The surface this antibody Fv covers on its target, a DUF6894 family protein from Sphingomonas, combines helices, an exposed strand and neighboring loops. Much of it is hydrophobic, with polar and charged side chains mixed in. Every structure and outcome here is a computed prediction, untested by experiment.

Target: MPKFFMHLRDGTDEVLDHDGIEMPFESVAQAALKAARDCISGDVLEGRVELKYRIDVHDEDGDIVHTLPFSSAVAIVPG

Starting design: VH: EVQLVESGGGLVQPGGSLRLSCAASEFTLEDYDMSWVRQAPGKGLEWVSVILDDDVILYADSVKGRFTISRDNSKNTLYLQMNSLRAEDTGVYYCAREENAAMAYWGQGTLVTVSS VL: DIQMTQSPSSLSASVGDRVTITCQASQDIIFFLNWYQQKPGKAPKLLIFDASKLQTGVPSRFSASGSGTDFTFTISSLQPEDIATYYCHQDVFIPWTFGQGTRLEIK

Predicted starting complex, target first:
């Protein structure tokens, strides 16, 4: 089972996934989507919605295989 | 309105180099992910490279190691340095501004011909 | 690399016809699929993003649906200005890839 690392980035800071996650390559996009939505929902509990973040998924060689902006993970419907 | 203007295309021999420019107006280029996409004559679109708004850079495998994407924020201009050019690099090169992870705004393109 | 396969490669239709183009991805890309229109001699134009969302300023006769590996693009009533080549595009896996294009002509 290959291992992937999902890093959170916002242009100035990053939160690195040091442990990684074993999953099939075909599951990477869905895992990133869930991780982004988990982060967004956590921020909502703190009274914030920040969509400047993205998740970059790296393989074990350090190459980015998927990148997901938070703005693509949710829809914001204005009042 | 958002405008992107490519320049720097021309005729070059195989093994040569060329630098493309993409001048942006009506927006701050460094705030957006920016891509290069190319199109061989009579063929489809091929993604070449992207520079993200935090300067993370990705390349298509066909150009990795030969092409370098960059930007000069003081000139609001995106660049594509193309080295070790091959005949298969011939095509129209477009720059594009991404929005919602899709290429919402495109320039007019600049033609690169790699031929003996 | 994710291969994107469009069908048909070309078609001719009459003004007012319903036109359907399909795009198949070589693996699951969820909904991260875009549709572009390219008129002869012009740069591509984004019509649809995230499988089904209409870009601002795009006429409502354009629509799209799908998820996973199978995607459909529809023009509900073909207009003369819709003569173009249409491309699907995935932006979920690096390298990002386009379909081979579908050339649409008016007969």
């Amino acid at each position: 089972m290959p291992k992937f690392f999902m890093h959170l980035r916002d242009g100035t800071d990053e939160v690195l996934d040091h442990d990684g996650i074993e999953m099939p390559f075909e599951s990477v996009a869905q895992a990133a989507l869930k991780a982004a939505r988990d982060c967004i929902s956590g921020d909502v509990l703190e009274g914030r919605v920040e969509l400047k973040y993205r998740i970059d998924v790296h393989d074990e060689d350090g190459d980015i295989v998927h990148t997901l902006p938070f703005s693509s993970a949710v829809a914001i419907v204005p009042g | 309105e958002v405008q992107l203007v490519e320049s720097g295309g021309g005729l070059v021999q195989p093994g040569g180099s060329l630098r493309l420019s993409c001048a942006a107006s009506e927006f701050t280029l460094e705030d957006y992910d920016m891509s290069w996409v190319r199109q061989a004559p009579g063929k489809g679109l091929e993604w070449v490279s992207v520079i993200l708004d935090d300067d993370v850079i990705l390349y298509a495998d066909s150009v990795k190691g030969r092409f370098t994407i960059s930007r000069d924020n003081s000139k609001n201009t995106l660049y594509l340095q193309m080295n070790s050019l091959r005949a298969e690099d011939t095509g129209v090169y477009y720059c594009a501004r991404e929005e919602n992870a899709a290429m919402a705004y495109w320039g007019q393109g600049t033609l690169v011909t790699v031929s003996s | 690399d994710i291969q994107m396969t469009q069908s048909p490669s070309s078609l001719s239709a009459s003004v007012g016809d319903r036109v359907t183009i399909t795009c198949q991805a070589s693996q699951d890309i969820i909904f991260f699929l875009n549709w572009y229109q390219q008129k002869p001699g012009k740069a591509p134009k984004l019509l649809i993003f995230d499988a089904s969302k209409l870009q601002t300023g795009v006429p409502s006769r354009f629509s799209a649906s799908g998820s996973g590996t199978d995607f459909t693009f529809t023009i509900s009533s073909l207009q003369p200005e819709d003569i173009a080549t249409y491309y699907c595009h995935q932006d979920v896996f690096i390298p990002w890839t386009f379909g081979q294009g579908t050339r649409l002509e008016i007969k």

Numbering is sequential along each chain. Binder residues carry VH or VL, and target residues have no prefix. At the start, VL CDR1 and CDR3 cover the helical patch from F25 to L33 and reach the strand from V65 to L68. VH CDR2 meets G11, R54 and I64, and VH CDR3 meets P69. Each variant is built on the running best, initially this design.

## Variant 1: VL F32Y

VL F32, in CDR1, packs against L68. With tyrosine there, the binding prediction is essentially unchanged. The ring keeps L68 and adds packing and a backbone hydrogen bond at S72, but VL F31 loses L33, which may offset the gain. The starting design stays.

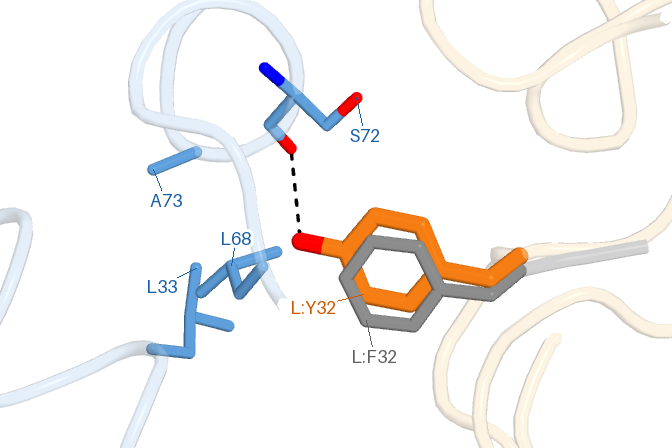
VL F32Y near L33, L68 and S72, with the old side chain in gray, the new one in orange and target residues in blue. Here and below, any dashes link polar atoms that lie close in one sampled model; the text follows the consensus of the predictions, so the two can differ.

## Variant 2: VH D54T/VL V92Y

VH D54 touches G11 and forms a salt bridge with R54, while VL V92, in CDR3, packs on H66 and makes a backbone hydrogen bond to it. Against the target, this pair makes for a far worse predicted binder, with no reliable pose. Threonine gives up the charge pairing and tyrosine may crowd H66. Either could be responsible, and both are dropped.

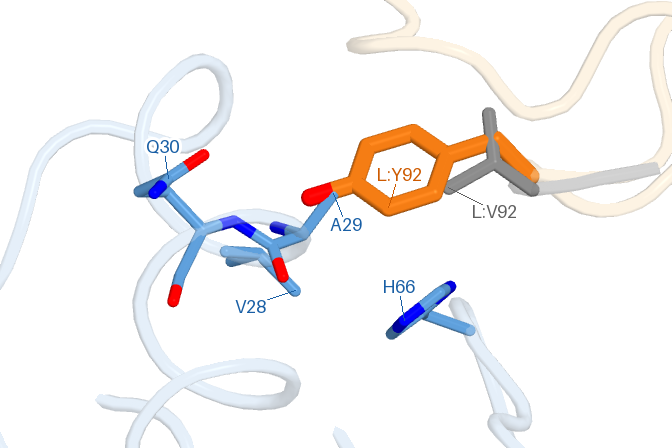
VL V92Y laid onto the earlier design's pose, near V28, A29, Q30 and H66.

## Variant 3: VL I30S

VL I30, in CDR1, lies against A29, Q30 and L33 on the helix. Relative to the running best, serine greatly weakens the predicted association, and the complex has no dependable arrangement. A small polar side chain probably cannot cover this greasy patch, so isoleucine stays.

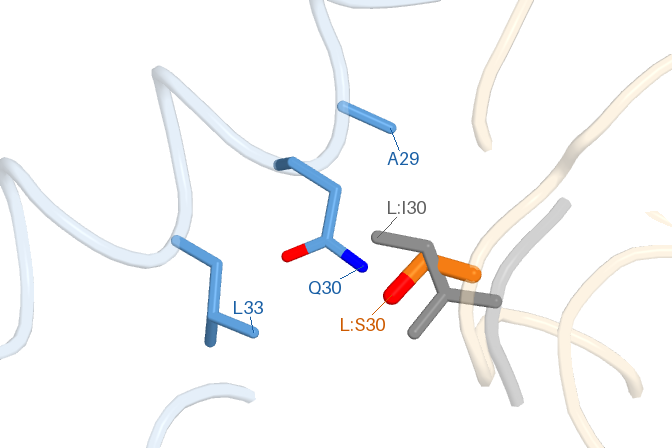
VL I30S beside A29, Q30 and L33.

## Variant 4: VH L58E/VL I30K/VL F31D

VH L58 packs on I64, VL I30 on the helix and VL F31 on L33. As a result of these mutations, predicted affinity falls steeply and the binding mode becomes uncertain. Each puts a charge at a hydrophobic contact, where shedding water is likely to be costly, though their shares cannot be separated. None is kept.

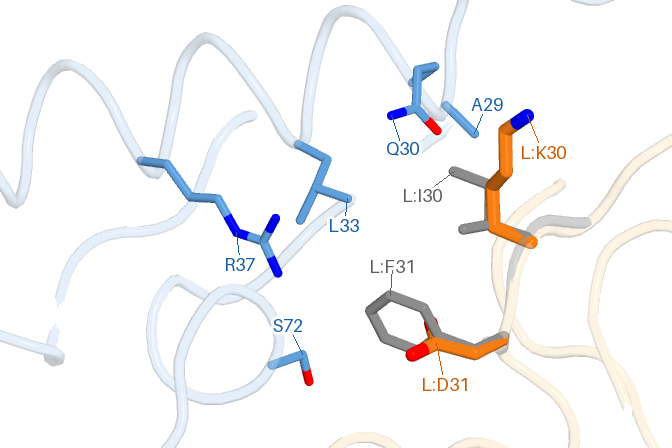
VL I30K/F31D laid onto the earlier design's pose, near A29, Q30, L33 and R37.

## Variant 5: VL F93K/I94N

In CDR3, VL F93 rests on F25, V28 and A29, while VL I94 packs on V65 and pairs with it backbone to backbone. Changing both is expected to leave the binder far less potent. No trustworthy pose emerges, plausibly because lysine and asparagine replace nonpolar packing on both helix and strand. The pair is discarded.

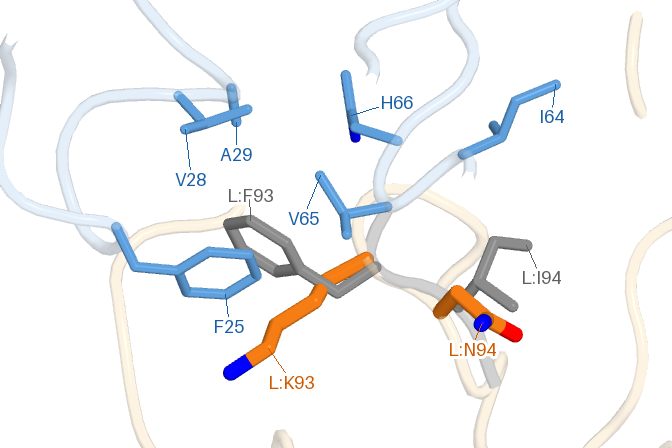
VL F93K/I94N near F25, V28, A29 and V65.

## Variant 6: VH A101T/VL I30L/VL K53R

VH A101 touches P69, VL I30 covers A29, Q30 and L33, and VL K53, in CDR2, has no stable contact. The binding prediction improves, making this the running best. VH T101 keeps P69, VL L30 keeps A29 and Q30 but lets go of L33, and VL R53 just grazes A75. These modest shifts do not reveal which mutation helps.

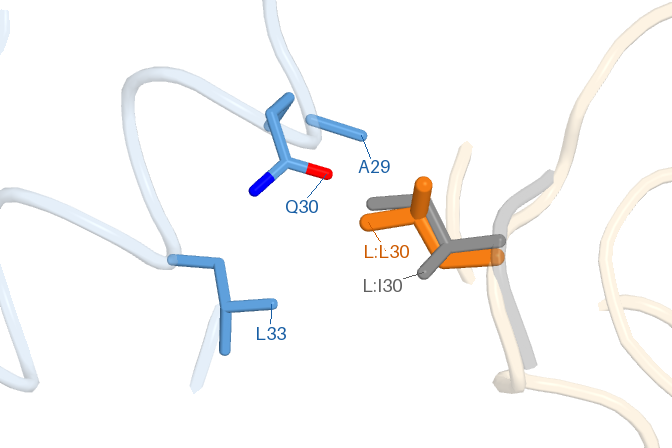
VL I30L beside A29, Q30 and L33.

## Variant 7: VH L52V/VL R53A/VL V92P

VH L52 packs on R54, VL R53 brushes A75, and VL V92 holds H66. Together, the mutations make for a much worse predicted binder that cannot be placed with confidence. Two side chains shrink, and proline removes a backbone NH and restricts the loop beside H66. Any of these could matter, and all are dropped.

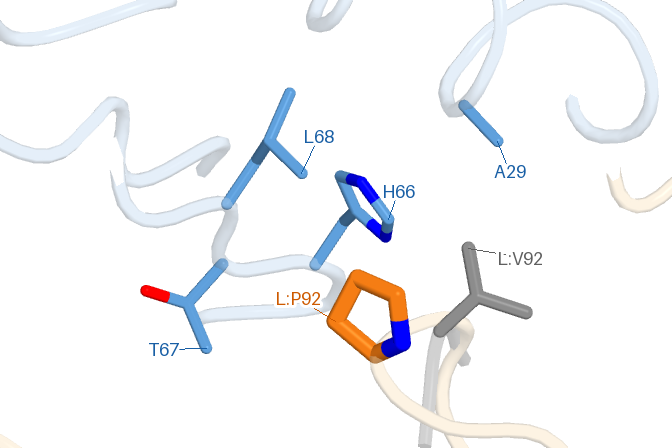
VL V92P near A29, H66, T67 and L68.

## Variant 8: VL F32Y

VL F32 still packs on L68, now in the background of variant 6. Here tyrosine weakens the predicted association and is set aside. It again adds packing and a backbone hydrogen bond at S72, so the contacts do not explain the decline. An extra hydrogen bond need not be a net gain, since its partners must give up bonds to water.

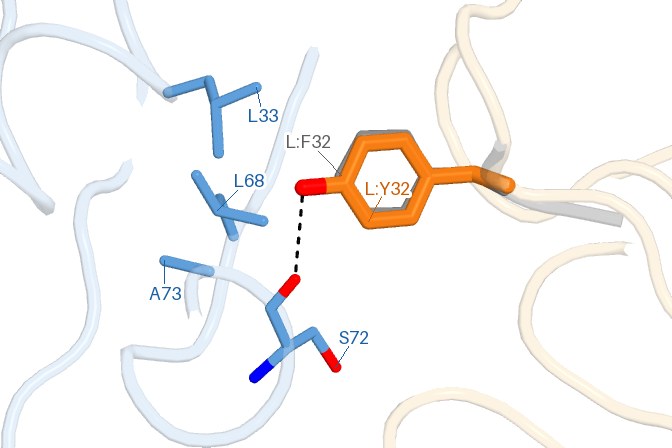
VL F32Y near L33, L68, S72 and A73.

## Variant 9: VH E30S

VH E30, in CDR1, makes no lasting contact with the target. After the change to serine, predicted affinity holds about level. Serine makes no contact either, as suits a position outside the interface, and the running best stands.

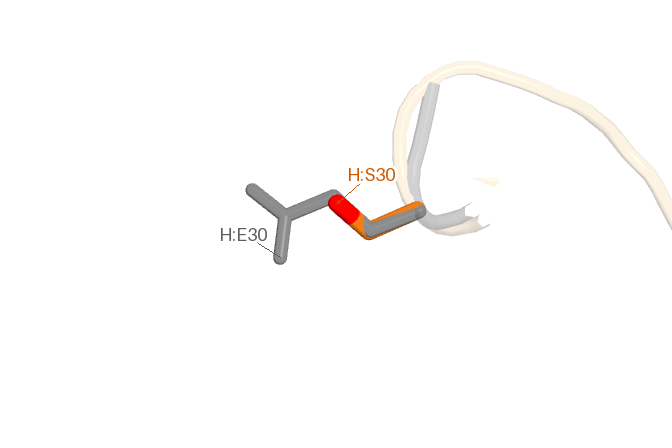
VH E30S, with no target residue close enough to draw.

## Variant 10: VL F31L

VL F31 leans on L33. Leucine is expected to make the binder less potent. It finds no consistent contact, although VL F32 gains S72. Hydrophobicity alone seems insufficient, perhaps because reaching L33 takes the longer ring, and phenylalanine stays.

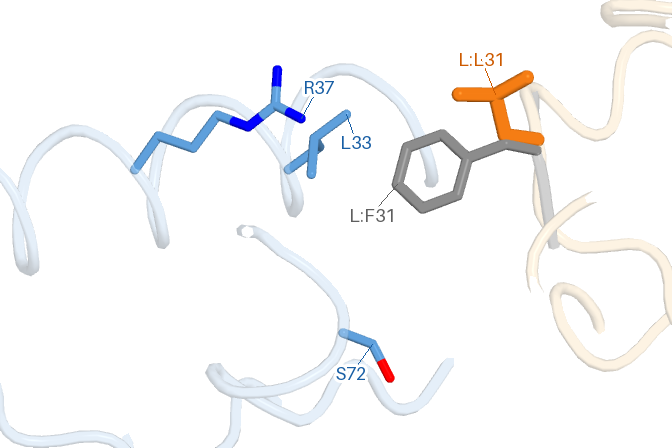
VL F31L near L33, R37 and S72.

## Variant 11: VL V92L

VL V92 sits against H66 with its backbone hydrogen bond. For leucine, the binding prediction is far weaker, with no convincing pose, so valine is retained. One extra carbon and a shifted branch are enough, suggesting a tight fit or a loop shape that depends on valine. That could also account for variants 2 and 7.

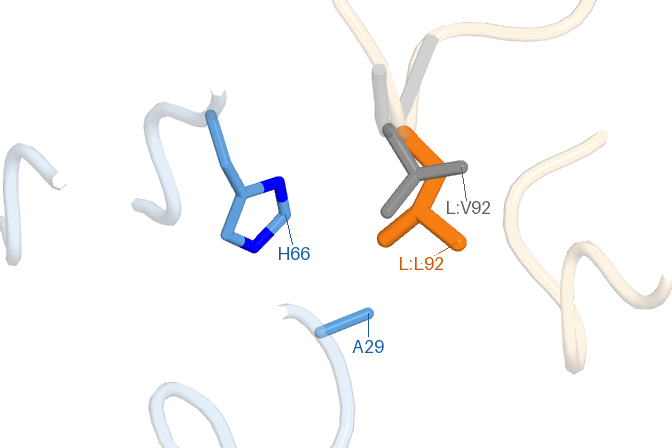
VL V92L beside A29 and H66.

## Variant 12: VL D50P

VL D50, in CDR2, has no persistent target contact. Proline makes for a better predicted binder and is carried forward. It stays off the target too, but VL L30 now reaches L33 and VL F32 gains S72. The effect looks indirect: stiffening the loop or removing a charge may help neighboring CDR1 settle.

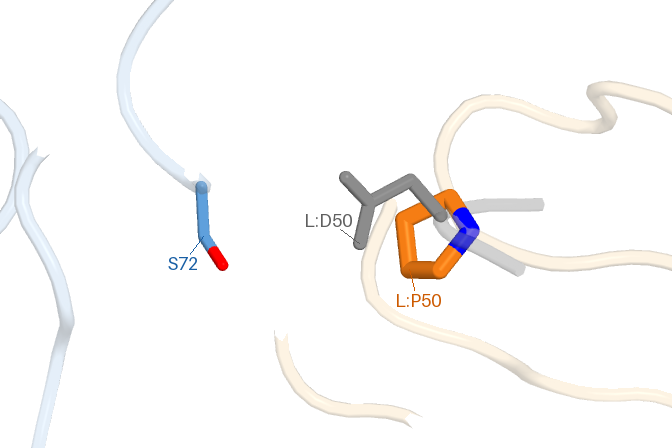
VL D50P near S72.

## Variant 13: VH E30S/VL F32Y

VH E30 is clear of the target, and VL F32 now packs on both L68 and S72. Relative to the running best, the pair barely alters the predicted association and is not adopted. Serine remains out of contact, while tyrosine keeps the packing and bonds to the S72 backbone. In none of three backgrounds has that bond brought an advantage.

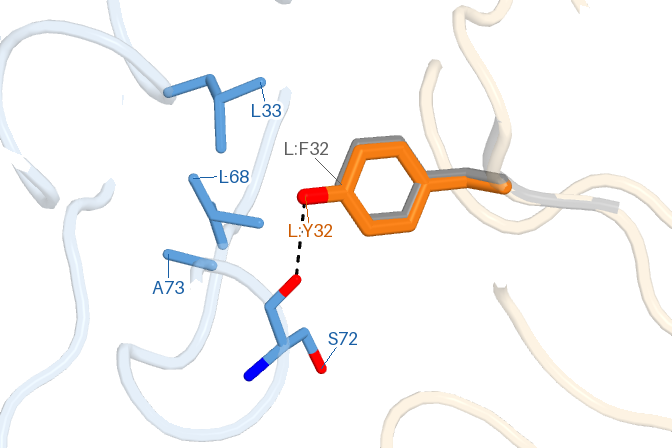
VL F32Y among L33, L68, S72 and A73.

## Variant 14: VH V56I

VH V56, in CDR2, only skims R54 and I64. With isoleucine, predicted affinity stays about the same. The longer side chain packs on R9, and VH D53 gains a salt bridge to R54. These contacts may be too exposed to add much, and valine remains.

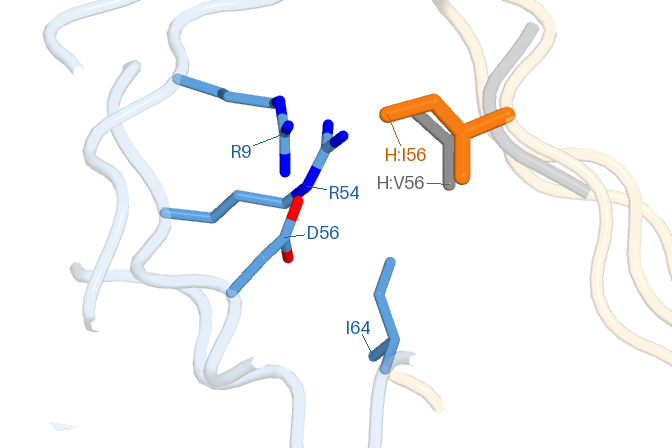
VH V56I near R9, R54, D56 and I64.

## Variant 15: VH D33N

VH D33, in CDR1, has no regular partner on the target. Asparagine is expected to make the binder more potent, and this becomes the running best. It has no partner either, so contacts offer no explanation. One possibility is that removing a charge while keeping the shape helps in an acidic stretch of the binder.

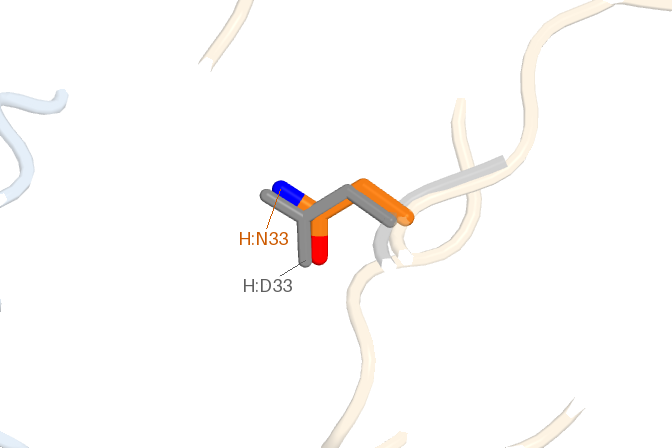
VH D33N, with no target residue near enough to show.

## Variant 16: VH V56I/VL F31D/VL D91G

VH V56 skims R54 and I64, VL F31 packs on L33, and VL D91, in CDR3, grazes T67. The binding prediction weakens, and the set is dropped. VH I56 reaches R9, VL G91 still grazes T67, VL V92 gains a backbone pairing with T67, and VL F93 gains H66. VL D31, however, loses L33. That echoes variant 10 and makes it a suspect, though glycine may also loosen the loop.

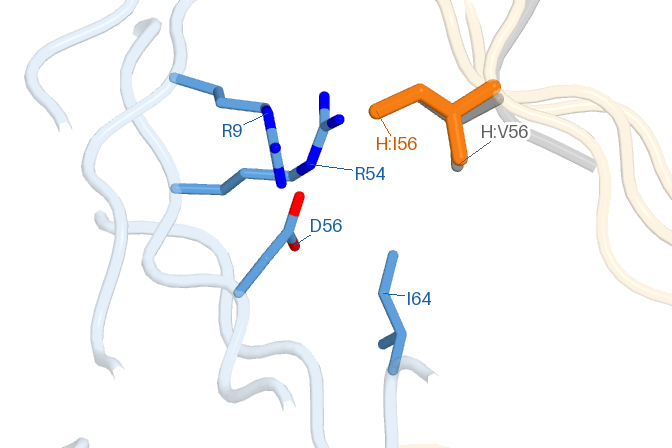
VH V56I alongside R9, R54 and I64.

## Variant 17: VH N100Y/VH T101I/VL F93K

In VH CDR3, both residues pack on P69, and VH N100 also hydrogen-bonds to S71. VL F93 covers F25, V28 and A29. The combination makes for a far worse predicted binder, lacking a credible pose, and is discarded. Lysine again faces a hydrophobic patch, but it is never tested alone, and the bulkier VH residues could also disrupt the fit at P69 and S71.

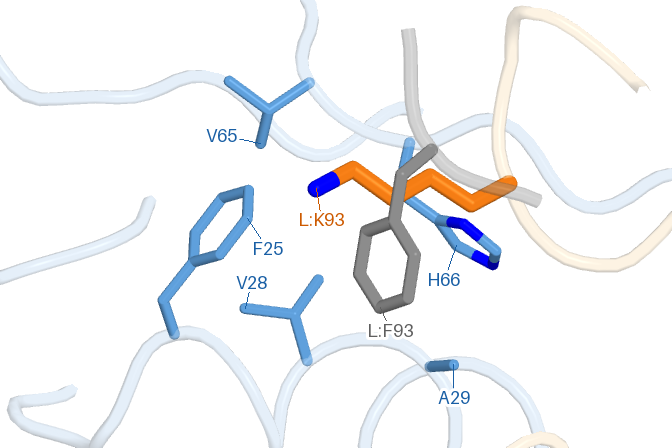
VL F93K near F25, V28, A29 and H66.

## Variant 18: VH L52F/VL F93Y

VH L52 packs on R54, and VL F93 on F25, V28 and A29. Relative to the running best, the pair strengthens the predicted association and is kept. VH F52 holds R54 and adds T67. VL Y93 preserves the helix packing, adds H66 and hydrogen-bonds to the A29 backbone. Both extend existing contacts, so either or both may contribute.

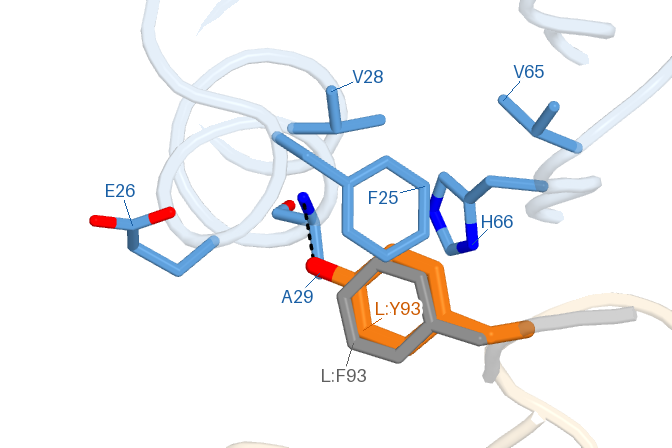
VL F93Y among F25, V28, A29 and H66.

## What the target wants

Variant 18 is the best design overall, with a confidently modelled interface and far better predicted binding than the start. It carries VH D33N/L52F/A101T and VL I30L/D50P/K53R/F93Y.

Final design: VH: EVQLVESGGGLVQPGGSLRLSCAASEFTLEDYNMSWVRQAPGKGLEWVSVIFDDDVILYADSVKGRFTISRDNSKNTLYLQMNSLRAEDTGVYYCAREENTAMAYWGQGTLVTVSS VL: DIQMTQSPSSLSASVGDRVTITCQASQDILFFLNWYQQKPGKAPKLLIFPASRLQTGVPSRFSASGSGTDFTFTISSLQPEDIATYYCHQDVYIPWTFGQGTRLEIK

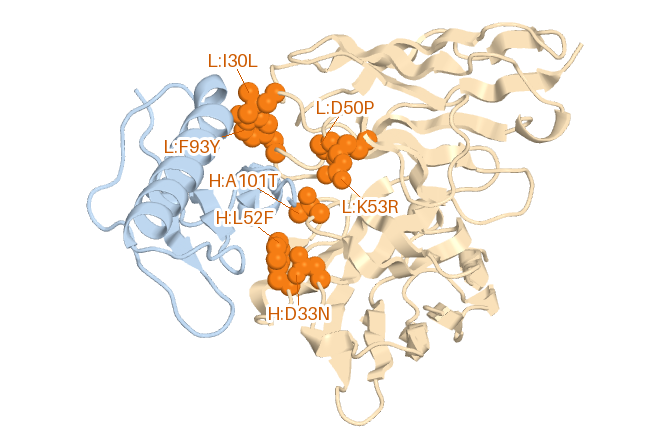
The final complex, with the target pale blue, the binder pale orange and side chains that differ from the start as orange spheres.

On the helix, the predictions favor hydrophobic cover: leucine or isoleucine at VL 30 over A29, Q30 and L33, and an aromatic ring at VL 93 over F25, V28 and A29. They also prefer phenylalanine at VL 31, although its L33 contact is not a firm feature of the final model. Along the strand, they favor valine at VL 92 against H66 and phenylalanine at VL 32 over L68, with VL I94 keeping its backbone pairing to V65.

The best model also has VH F52 and VH D54 meeting R54 with a ring and a negative charge, VH L58 on I64, and compact VH N100 and VH T101 at P69, though none is tested alone. Just outside the contacts, the predictions favor proline at VL 50 and asparagine at VH 33 over aspartate.

They argue against small polar or charged residues on the hydrophobic patches, extra bulk at VL 92, and adding a hydroxyl at VL 32 merely because it can make a hydrogen bond.